Side-chain replacements in a minibinder against a DksA C4-type domain-containing protein

The target is a DksA C4-type domain-containing protein from Pseudomonadota, possibly one domain of a longer chain. Its site combines aromatic side chains, loops and a strand rich in charged residues.

Target sequence: MNQELDNILYHRYPKIFPDRHGDPAETGMCWGFQCGDGWFDIIDGLCAEITRQIKAGAMPPVVATRVKEKSGYLRFYIRDHFNRDANPQAHRLIELAQQQAERTCQQCGRPVELTDAQRWAAMCPACAGEGQLPRITAIENRPESTS

Starting binder, 76 residues: QNEEENEKYFQEFVEVLEKLKEKSPRLDDEMFRELAESYRKEKYGNPDMVRWFKEQIKKGSSADYILSIIIKNVLF

Predicted complex (target, then binder):
């Protein structure tokens, strides 16, 4: 996201984002929130509820290791992420945030219902307009490296 | 990011992959294409990430080590 919004999340949730200045070998949080500004409220709401449930003793602590858009979906990774039994409640909350993001333009934050063809951008048609998205075709024509 | 900047960072990333392919058998043609396609689809990538990969190559970090970090950052 833009740097100001990233910094708000880091300041609000320092226990979730201690790795914001971490080594790239150890964490992806050093690259910031690699998604559009339109998902700020979803991420803020997720982190607020995680914080509330940790304070209430309902789940163990959560540390984010990467937050990004990938193939049209919000990816919120945590330490020990692939061991879902270590923190099943955190994974439930992350899944709810992912479902909310599926219905939200990542650029402007407006509600959307995207077709399969529109999924990869995770943007309403206006935000996904010409010049806002990278061209994909150039890689298909790139020569192979020499052997 | 605009289209010109995206193309520049994409070409820099492809150059990193080409250098790693010379030294890592894990980086076959299929993985090369997958990583390059995945990177090209990044809409909100951080350009400092490619700079960091270039620095690791300069420092003599192993190609397999750098590739493992690329996989984490590009495919996940």
């Amino acid at each position: 996201m833009n740097q100001e919004l990233d910094n708000i999340l880091y300041h609000r949730y320092p226990k979730i984002f201690p790795d914001r200045h971490g080594d790239p070998a150890e964490t992806g949080m050093c690259w910031g929130f690699q998604c559009g500004d339109g998902w700020f409220d979803i991420i803020d709401g997720l982190c607020a509820e995680i914080t509330r449930q940790i304070k209430a003793g309902a789940m163990p602590p959560v540390v984010a290791t990467r937050v990004k858009e990938k193939s049209g979906y919000l990816r919120f990774y945590i330490r020990d992420h692939f061991n879902r039994d270590a923190n099943p409640q955190a994974h439930r909350l992350i899944e709810l945030a992912q479902q909310q993001a599926e219905r939200t333009c990542q650029q402007c934050g407006r509600p959307v219902e995207l077709t399969d063809a529109q999924r990869w951008a995770a943007m309403c048609p206006a935000c996904a307009g010409e010049g806002q998205l990278p061209r994909i075709t150039a890689i298909e024509n790139r020569p192979e490296s020499t052997s | 990011q605009n289209e010109e900047e995206n193309e520049k960072y994409f070409q820099e990333f492809v150059e990193v992959l080409e250098k790693l392919k010379e030294k890592s058998p894990r980086l076959d043609d299929e993985m090369f294409r997958e990583l390059a396609e995945s990177y090209r689809k990044e809409k909100y990538g951080n350009p400092d990430m490619v700079r960091w990969f270039k620095e690791q190559i300069k420092k003599g970090s192993s190609a397999d080590y750098i590739l493992s970090i690329i996989i984490k950052n590009v495919l996940f």

All structures and binding outcomes here are model predictions, not measurements. Initially, binder Asn46, Asp48, Met49, Trp52 and Asn73 surround target Trp31, while binder Lys43 and Tyr44 reach the surface around target Trp120 and Gln34. Each variant is made from and compared with the parent sequence, the best design so far, which stays unchanged unless stated. Replacements always refer to the binder.

1. Variant p.Ser38Asp + p.Lys43Pro + p.Tyr65Trp + p.Val74Ile is predicted to impair binding. Proline removes the salt bridge from loop residue Lys43 to target Glu69, along with its hold on target Trp120 and Ala121. This probably outweighs the new salt bridge between Asp38 and target Lys70. Trp65 and Ile74 keep their predecessors' contacts.

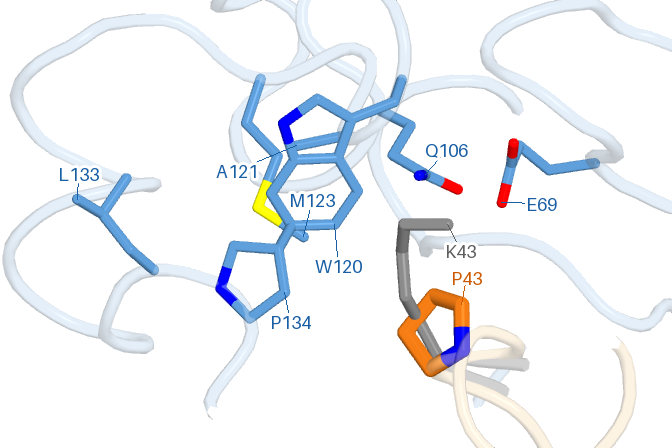
The p.Lys43Pro replacement near target Glu69, Trp120 and Ala121, with the old side chain gray, the new one orange and target residues blue. Each close-up shows one of several predicted models, with close polar atoms joined by dashes; the description keeps to bonds found in a majority of the models.

2. Variant p.Asn46Pro + p.Met49Pro + p.Asn73Asp + p.Phe76Gln is far less likely to bind, by the model. No reliable pose emerges. The prolines are plausible causes: both displace partners of target Trp31, and proline at 49 may distort helix 3.

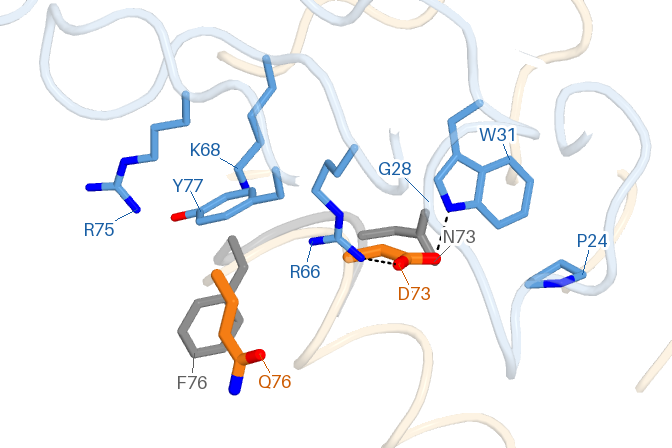
Replacements p.Asn73Asp and p.Phe76Gln with target Trp31, Arg66 and Tyr77.

3. Variant p.Arg40Tyr + p.Tyr44Gly + p.Met49Phe + p.Val74Asp is predicted to diminish binding sharply. The model cannot place it with confidence. In the parent sequence, Tyr44 rests against target Gln34, Cys35, Gly36, Gln106 and Met123 and hydrogen-bonds to target Gln107. Glycine cannot fill that space, a likely contributor.

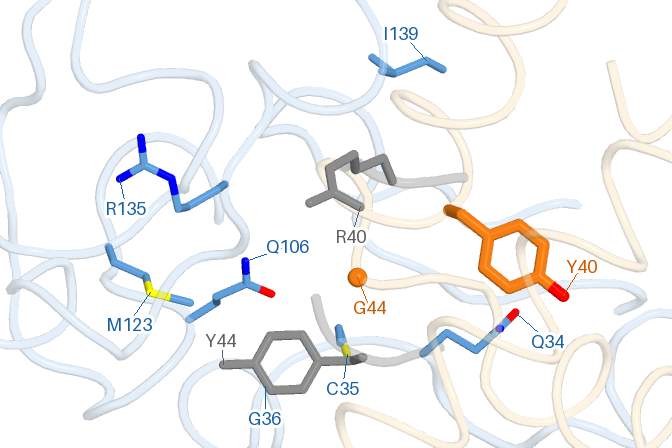
Replacements p.Tyr44Gly and p.Arg40Tyr, laid onto the earlier pose, with target Gln34, Met123 and Arg135.

4. Variant p.Gln11Glu + p.Glu18Asp + p.Phe32Gln + p.Asn46Tyr is a poorer predicted binder. Only loop position 46 makes steady target contact. Asparagine there hydrogen-bonds to the backbone of target Trp31, whereas tyrosine lies against target Gln34 and may be too bulky. The binder shifts, leaving its Glu42 near the like-charged target Glu69.

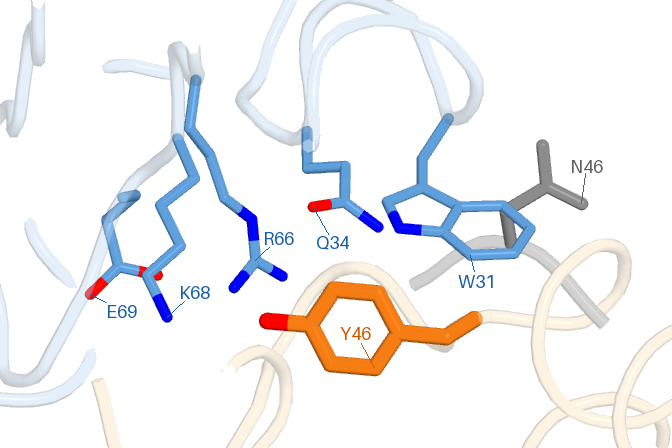
The p.Asn46Tyr replacement beside target Trp31 and Gln34.

5. Variant p.Arg33Ala + p.Asp48Glu + p.Leu75Asn + p.Phe76Tyr is predicted to be very harmful. Glu48 only grazes target Trp31, though Tyr76 preserves packing with target Tyr77. In the altered pose, binder Ser38 and Glu42 both release target Lys70. Which replacement drives this is unclear.

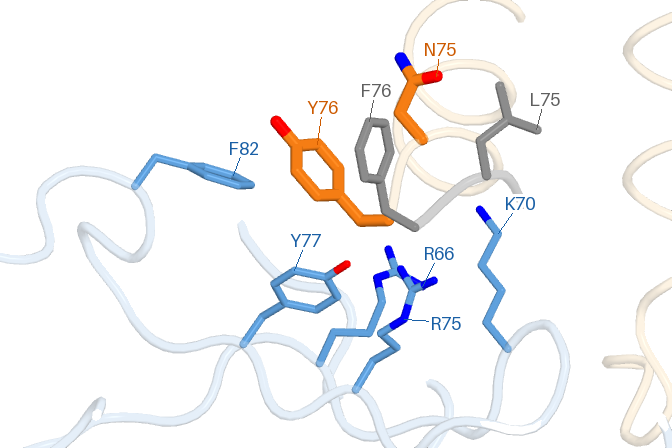
Replacements p.Phe76Tyr and p.Leu75Asn near target Lys70, Arg75 and Tyr77.

6. With p.Arg40Ala + p.Asp48Ala, the design is less likely to bind, by the model. The binder moves, and Ala40 in helix 2 gains contact with target Arg135 and Ile139. However, neither Ala48 nor binder Asn46 now packs against target Trp31, suggesting that the new contacts are a poor exchange.

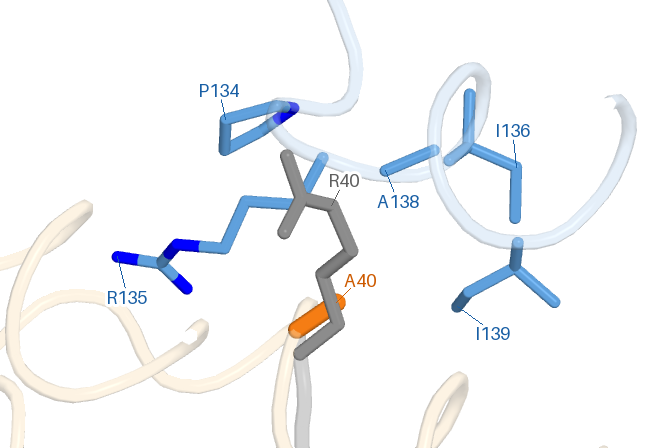
The p.Arg40Ala replacement with target Arg135 and Ile139.

7. Variant p.Glu3Pro + p.Lys41Leu is predicted to improve binding and becomes the parent sequence. Leu41 in helix 2 meets target Trp120 as binder Lys43 stops packing there, while Pro3 has no steady partner. The pose adjusts, and binder Phe76 gains a backbone hydrogen bond to target Tyr77. The benefit may come from this repositioning as much as from leucine itself.

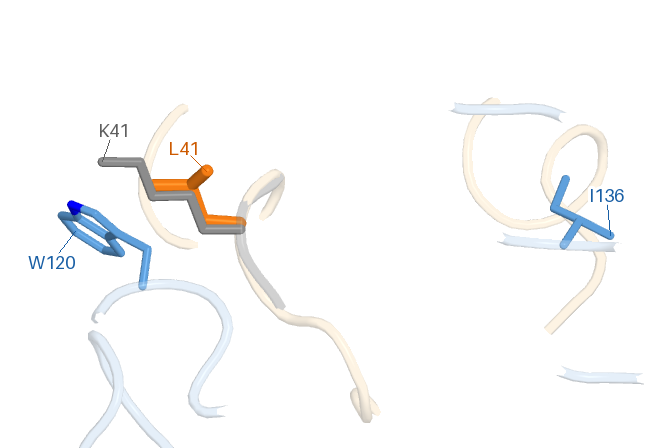
The p.Lys41Leu replacement near target Trp120 and Ile136.

8. Variant p.Gly45Ala + p.Asp48Ala + p.Asn73Asp + p.Phe76Gln is predicted to boost binding and is carried forward. Asp73 in helix 4 retains the hydrogen bond to target Trp31 and turns the one to target Arg66 into a salt bridge, plausibly by adding charge without bulk. Ala48 packs against target Trp31, Gln76 stays on target Tyr77, and binder Asn46 gains a backbone bond to target Gln34. Three of these replacements appeared in variants 2 or 6, so their context evidently matters.

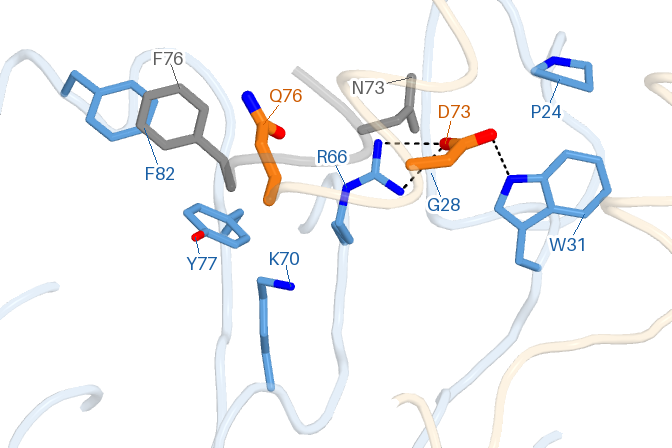
Replacements p.Phe76Gln and p.Asn73Asp with target Trp31, Arg66 and Tyr77.

9. Variant p.Met49Glu + p.Asp73His is predicted to be harmful. The salt bridge to target Arg66 passes from position 73 to Glu49, and His73 adds contacts with target Pro24. Yet binder Tyr44 and Asn46 lose their bonds to target Gln107 and Gln34, respectively. The local gains may come at the loop's expense.

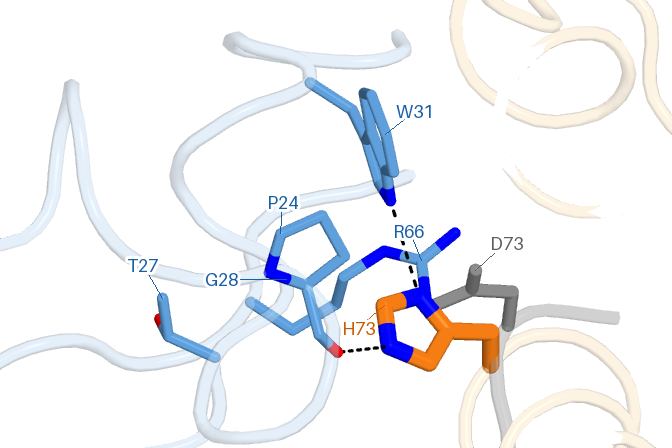
The p.Asp73His replacement among target Pro24, Trp31 and Arg66.

10. Variant p.Gln1Thr + p.Arg40Gln is a much poorer predicted binder. In the parent sequence, Arg40 now hydrogen-bonds to the backbone of target Arg135 and lies against target Ile136. The shorter glutamine only packs against target Arg135, and binder Asn46 and Gln76 also lose contacts. Position 1 is peripheral, and these changes only partly explain so large a decline.

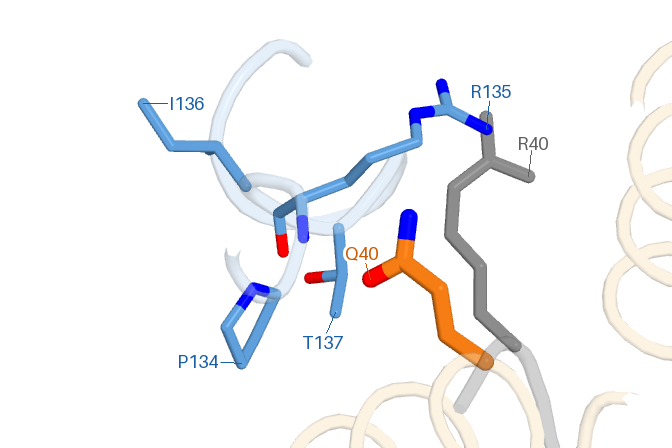
The p.Arg40Gln replacement beside target Arg135 and Ile136.

11. Variant p.Phe32Gln + p.Lys72Tyr + p.Asp73Tyr + p.Val74Trp is predicted to impair binding severely. Tyr73 reaches target Pro24, Thr27 and Gly28 but forfeits the salt bridge to target Arg66, while Trp74 loses the backbone bond to target Lys70. The added bulk in helix 4 probably displaces the binder, loosening its Tyr44 and Asn46.

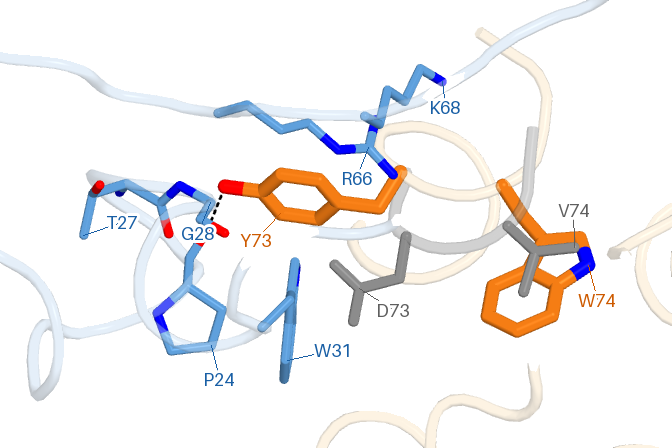
Replacements p.Asp73Tyr and p.Val74Trp near target Pro24, Trp31 and Arg66.

12. The model makes p.Lys21Gln + p.Asn46His less likely to bind. Position 21 has no steady target contact. His46 still packs against target Trp31 but loses asparagine's hydrogen bonds to target Trp31 and Gln34, suggesting that packing alone is insufficient here.

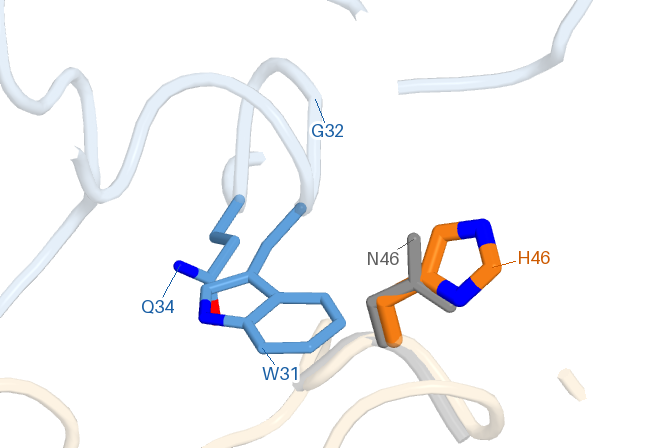
The p.Asn46His replacement with target Trp31, Gly32 and Gln34.

13. Variant p.Phe10Tyr + p.Val14Tyr + p.Glu42Gln + p.Asn46Ser is predicted to diminish binding greatly. Ser46 keeps the bond to the target Trp31 backbone but seems too small to pack there. Tyr10 loses contact with target Ile139, Gln42 cannot form the salt bridge to target Lys68, and the pose changes. No single cause is isolated.

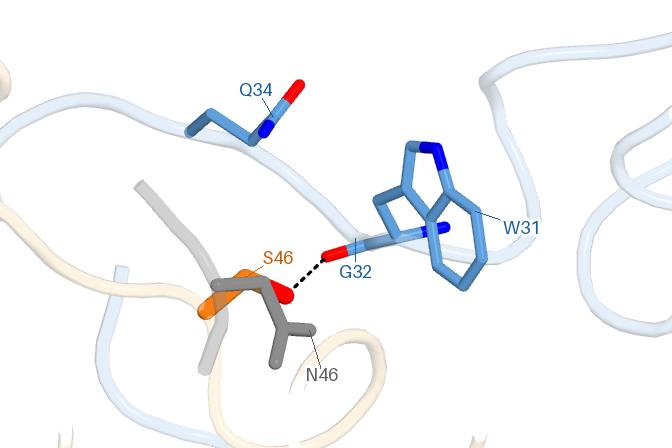
The p.Asn46Ser replacement with target Trp31, Gly32 and Gln34.

14. Variant p.Asn6Arg + p.Ser38Glu + p.Glu42Met + p.Ser61Lys is a better predicted binder and becomes the parent sequence. Arg6 reaches from helix 1 to the backbone of target Gly131, and Glu38 forms a salt bridge with target Lys70 where serine made a hydrogen bond. These gains appear to offset the lost salt bridge from position 42 to target Lys68 and the lost backbone bond from binder Val74 to target Lys70. Lys61 has no steady partner.

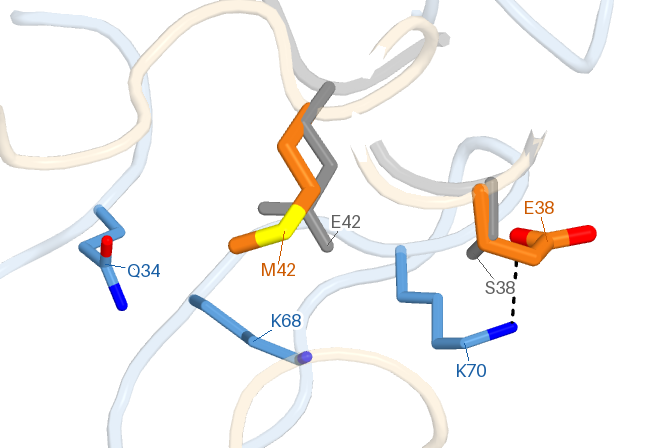
Replacements p.Glu42Met and p.Ser38Glu with target Gln34, Lys68 and Lys70.

15. Variant p.Arg6Gln + p.Glu38Ala + p.Lys43Leu + p.Lys72Asp is predicted to be highly harmful. No dependable complex is obtained. It removes the charged side chains that engage target Gly131, Lys70 and Glu69, and their combined loss is a likely explanation.

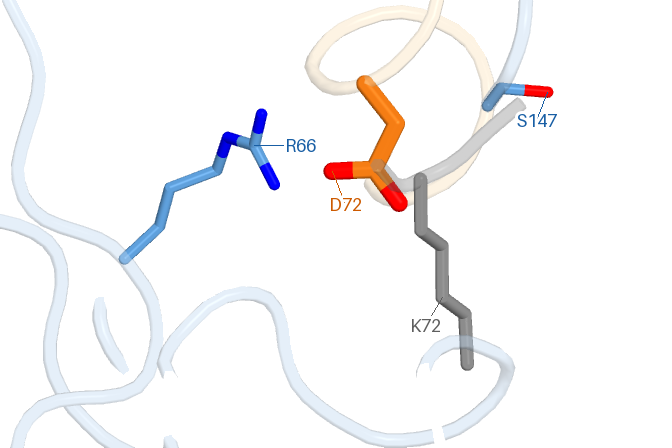
The p.Lys72Asp replacement with target Arg66 and Ser147.

16. Variant p.Glu38Arg + p.Asn46Phe + p.Ala48Ser + p.Lys72Gln is much less likely to bind, by the model. Arg38 shares the charge of target Lys70, and the salt bridge disappears. Phe46, like tyrosine earlier, leaves target Trp31 for target Gln34, and Ser48 scarcely reaches the tryptophan. In the shifted pose, a new bond from Gln72 to the target Pro24 backbone apparently cannot compensate.

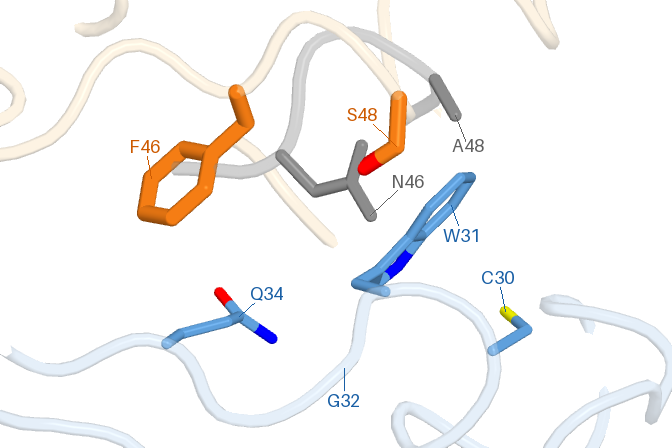
Replacements p.Asn46Phe and p.Ala48Ser near target Trp31 and Gln34.

17. Variant p.Arg6Leu + p.Lys43Glu is predicted to impair binding. Leu6 cannot provide the side-chain hydrogen bond to target Gly131. Glu43 abandons target Glu69 and Trp120 for target Gln132 and a salt bridge with target Arg135, while binder Gln76 leaves target Tyr77. The original partners appear more valuable.

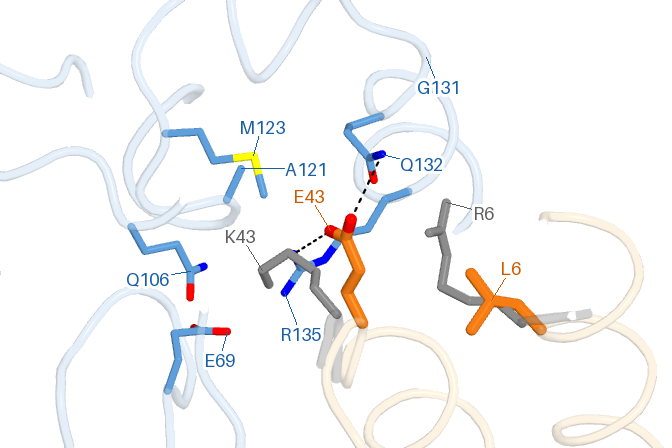
Replacements p.Lys43Glu and p.Arg6Leu with target Glu69, Gly131 and Arg135.

18. Variant p.Glu38Gln + p.Arg40Phe + p.Tyr44Ile + p.Leu75Phe is a far poorer predicted binder. Ile44 retains only target Cys35 from tyrosine's broad footprint, and neutral Gln38 loses the salt bridge to target Lys70. Phe40 and Phe75 find contacts, but the binder shifts and its Arg6 and Asn46 lose some. The losses at 38 and 44 probably both contribute.

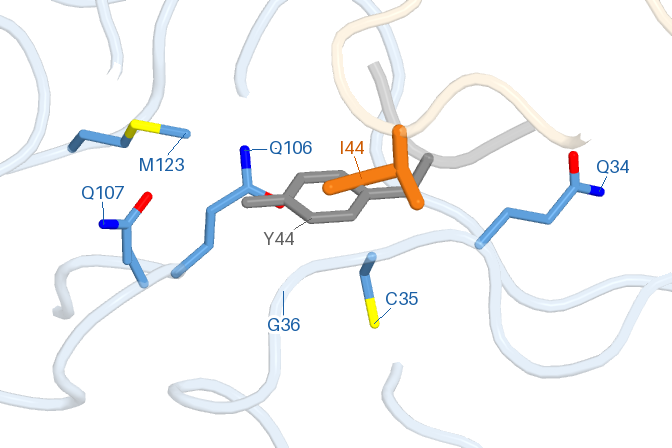
The p.Tyr44Ile replacement among target Cys35, Gln107 and Met123.

19. Variant p.Arg33Ala + p.Leu41Lys is predicted to be harmless, with no clear gain, and is not adopted. Neither helix 2 position contacts the target steadily, before or after. Leu41 no longer packs against target Trp120 in this parent sequence, so leucine seems dispensable here.

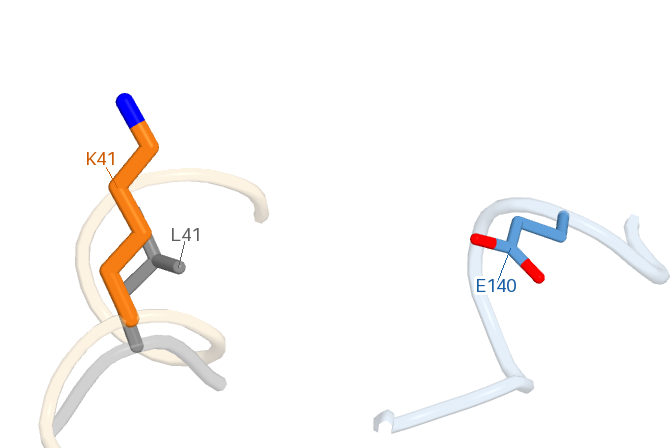
The p.Leu41Lys replacement with target Glu140.

The best design is variant 14, which also carries the replacements of variants 7 and 8. It is a far better predicted binder than the starting sequence, with a confidently modelled interface.

Final sequence: QNPEEREKYFQEFVEVLEKLKEKSPRLDDEMFRELAEEYRLMKYANPAMVRWFKEQIKKGKSADYILSIIIKDVLQ

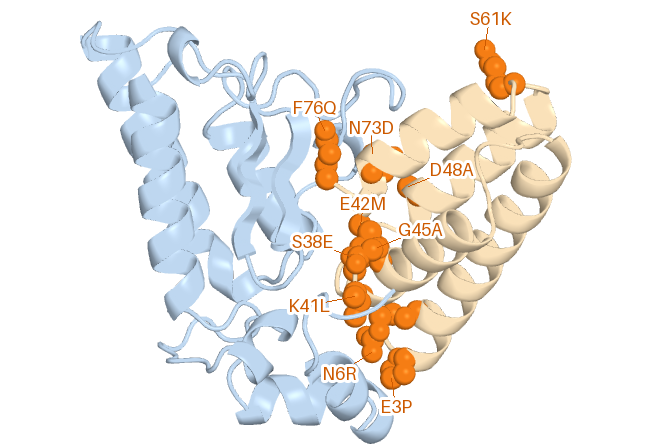
The final complex, with the target pale blue, the binder pale orange and side chains that differ from the start as orange spheres.

Because replacements came in groups, individual preferences remain inferences. The predictions favor a binder that encloses target Trp31, with Ala48, Met49 and Trp52 supplying packing and a compact amide, Asn46, bonding to the target backbone. They favor a large, hydrogen-bonding aromatic residue, Tyr44, between target Gln34, Gln107 and Met123. Charges are best matched: binder Glu38 to target Lys70, binder Lys43 to target Glu69, and binder Asp73 to target Arg66. At the edges, binder Arg6 reaches target Gly131, binder Ile69 covers target Ala25, and binder Gln76 lies along target Arg75 and Tyr77.

The predictions disfavor designs with rings at binder positions 46 or 73, smaller side chains at 44, lost or reversed charges at 38 or 43, or proline at 43, 46 or 49. They also favor retaining binder Arg40, although its contacts vary. New contacts seldom appear to pay when they loosen the binder's loop at positions 43 to 46.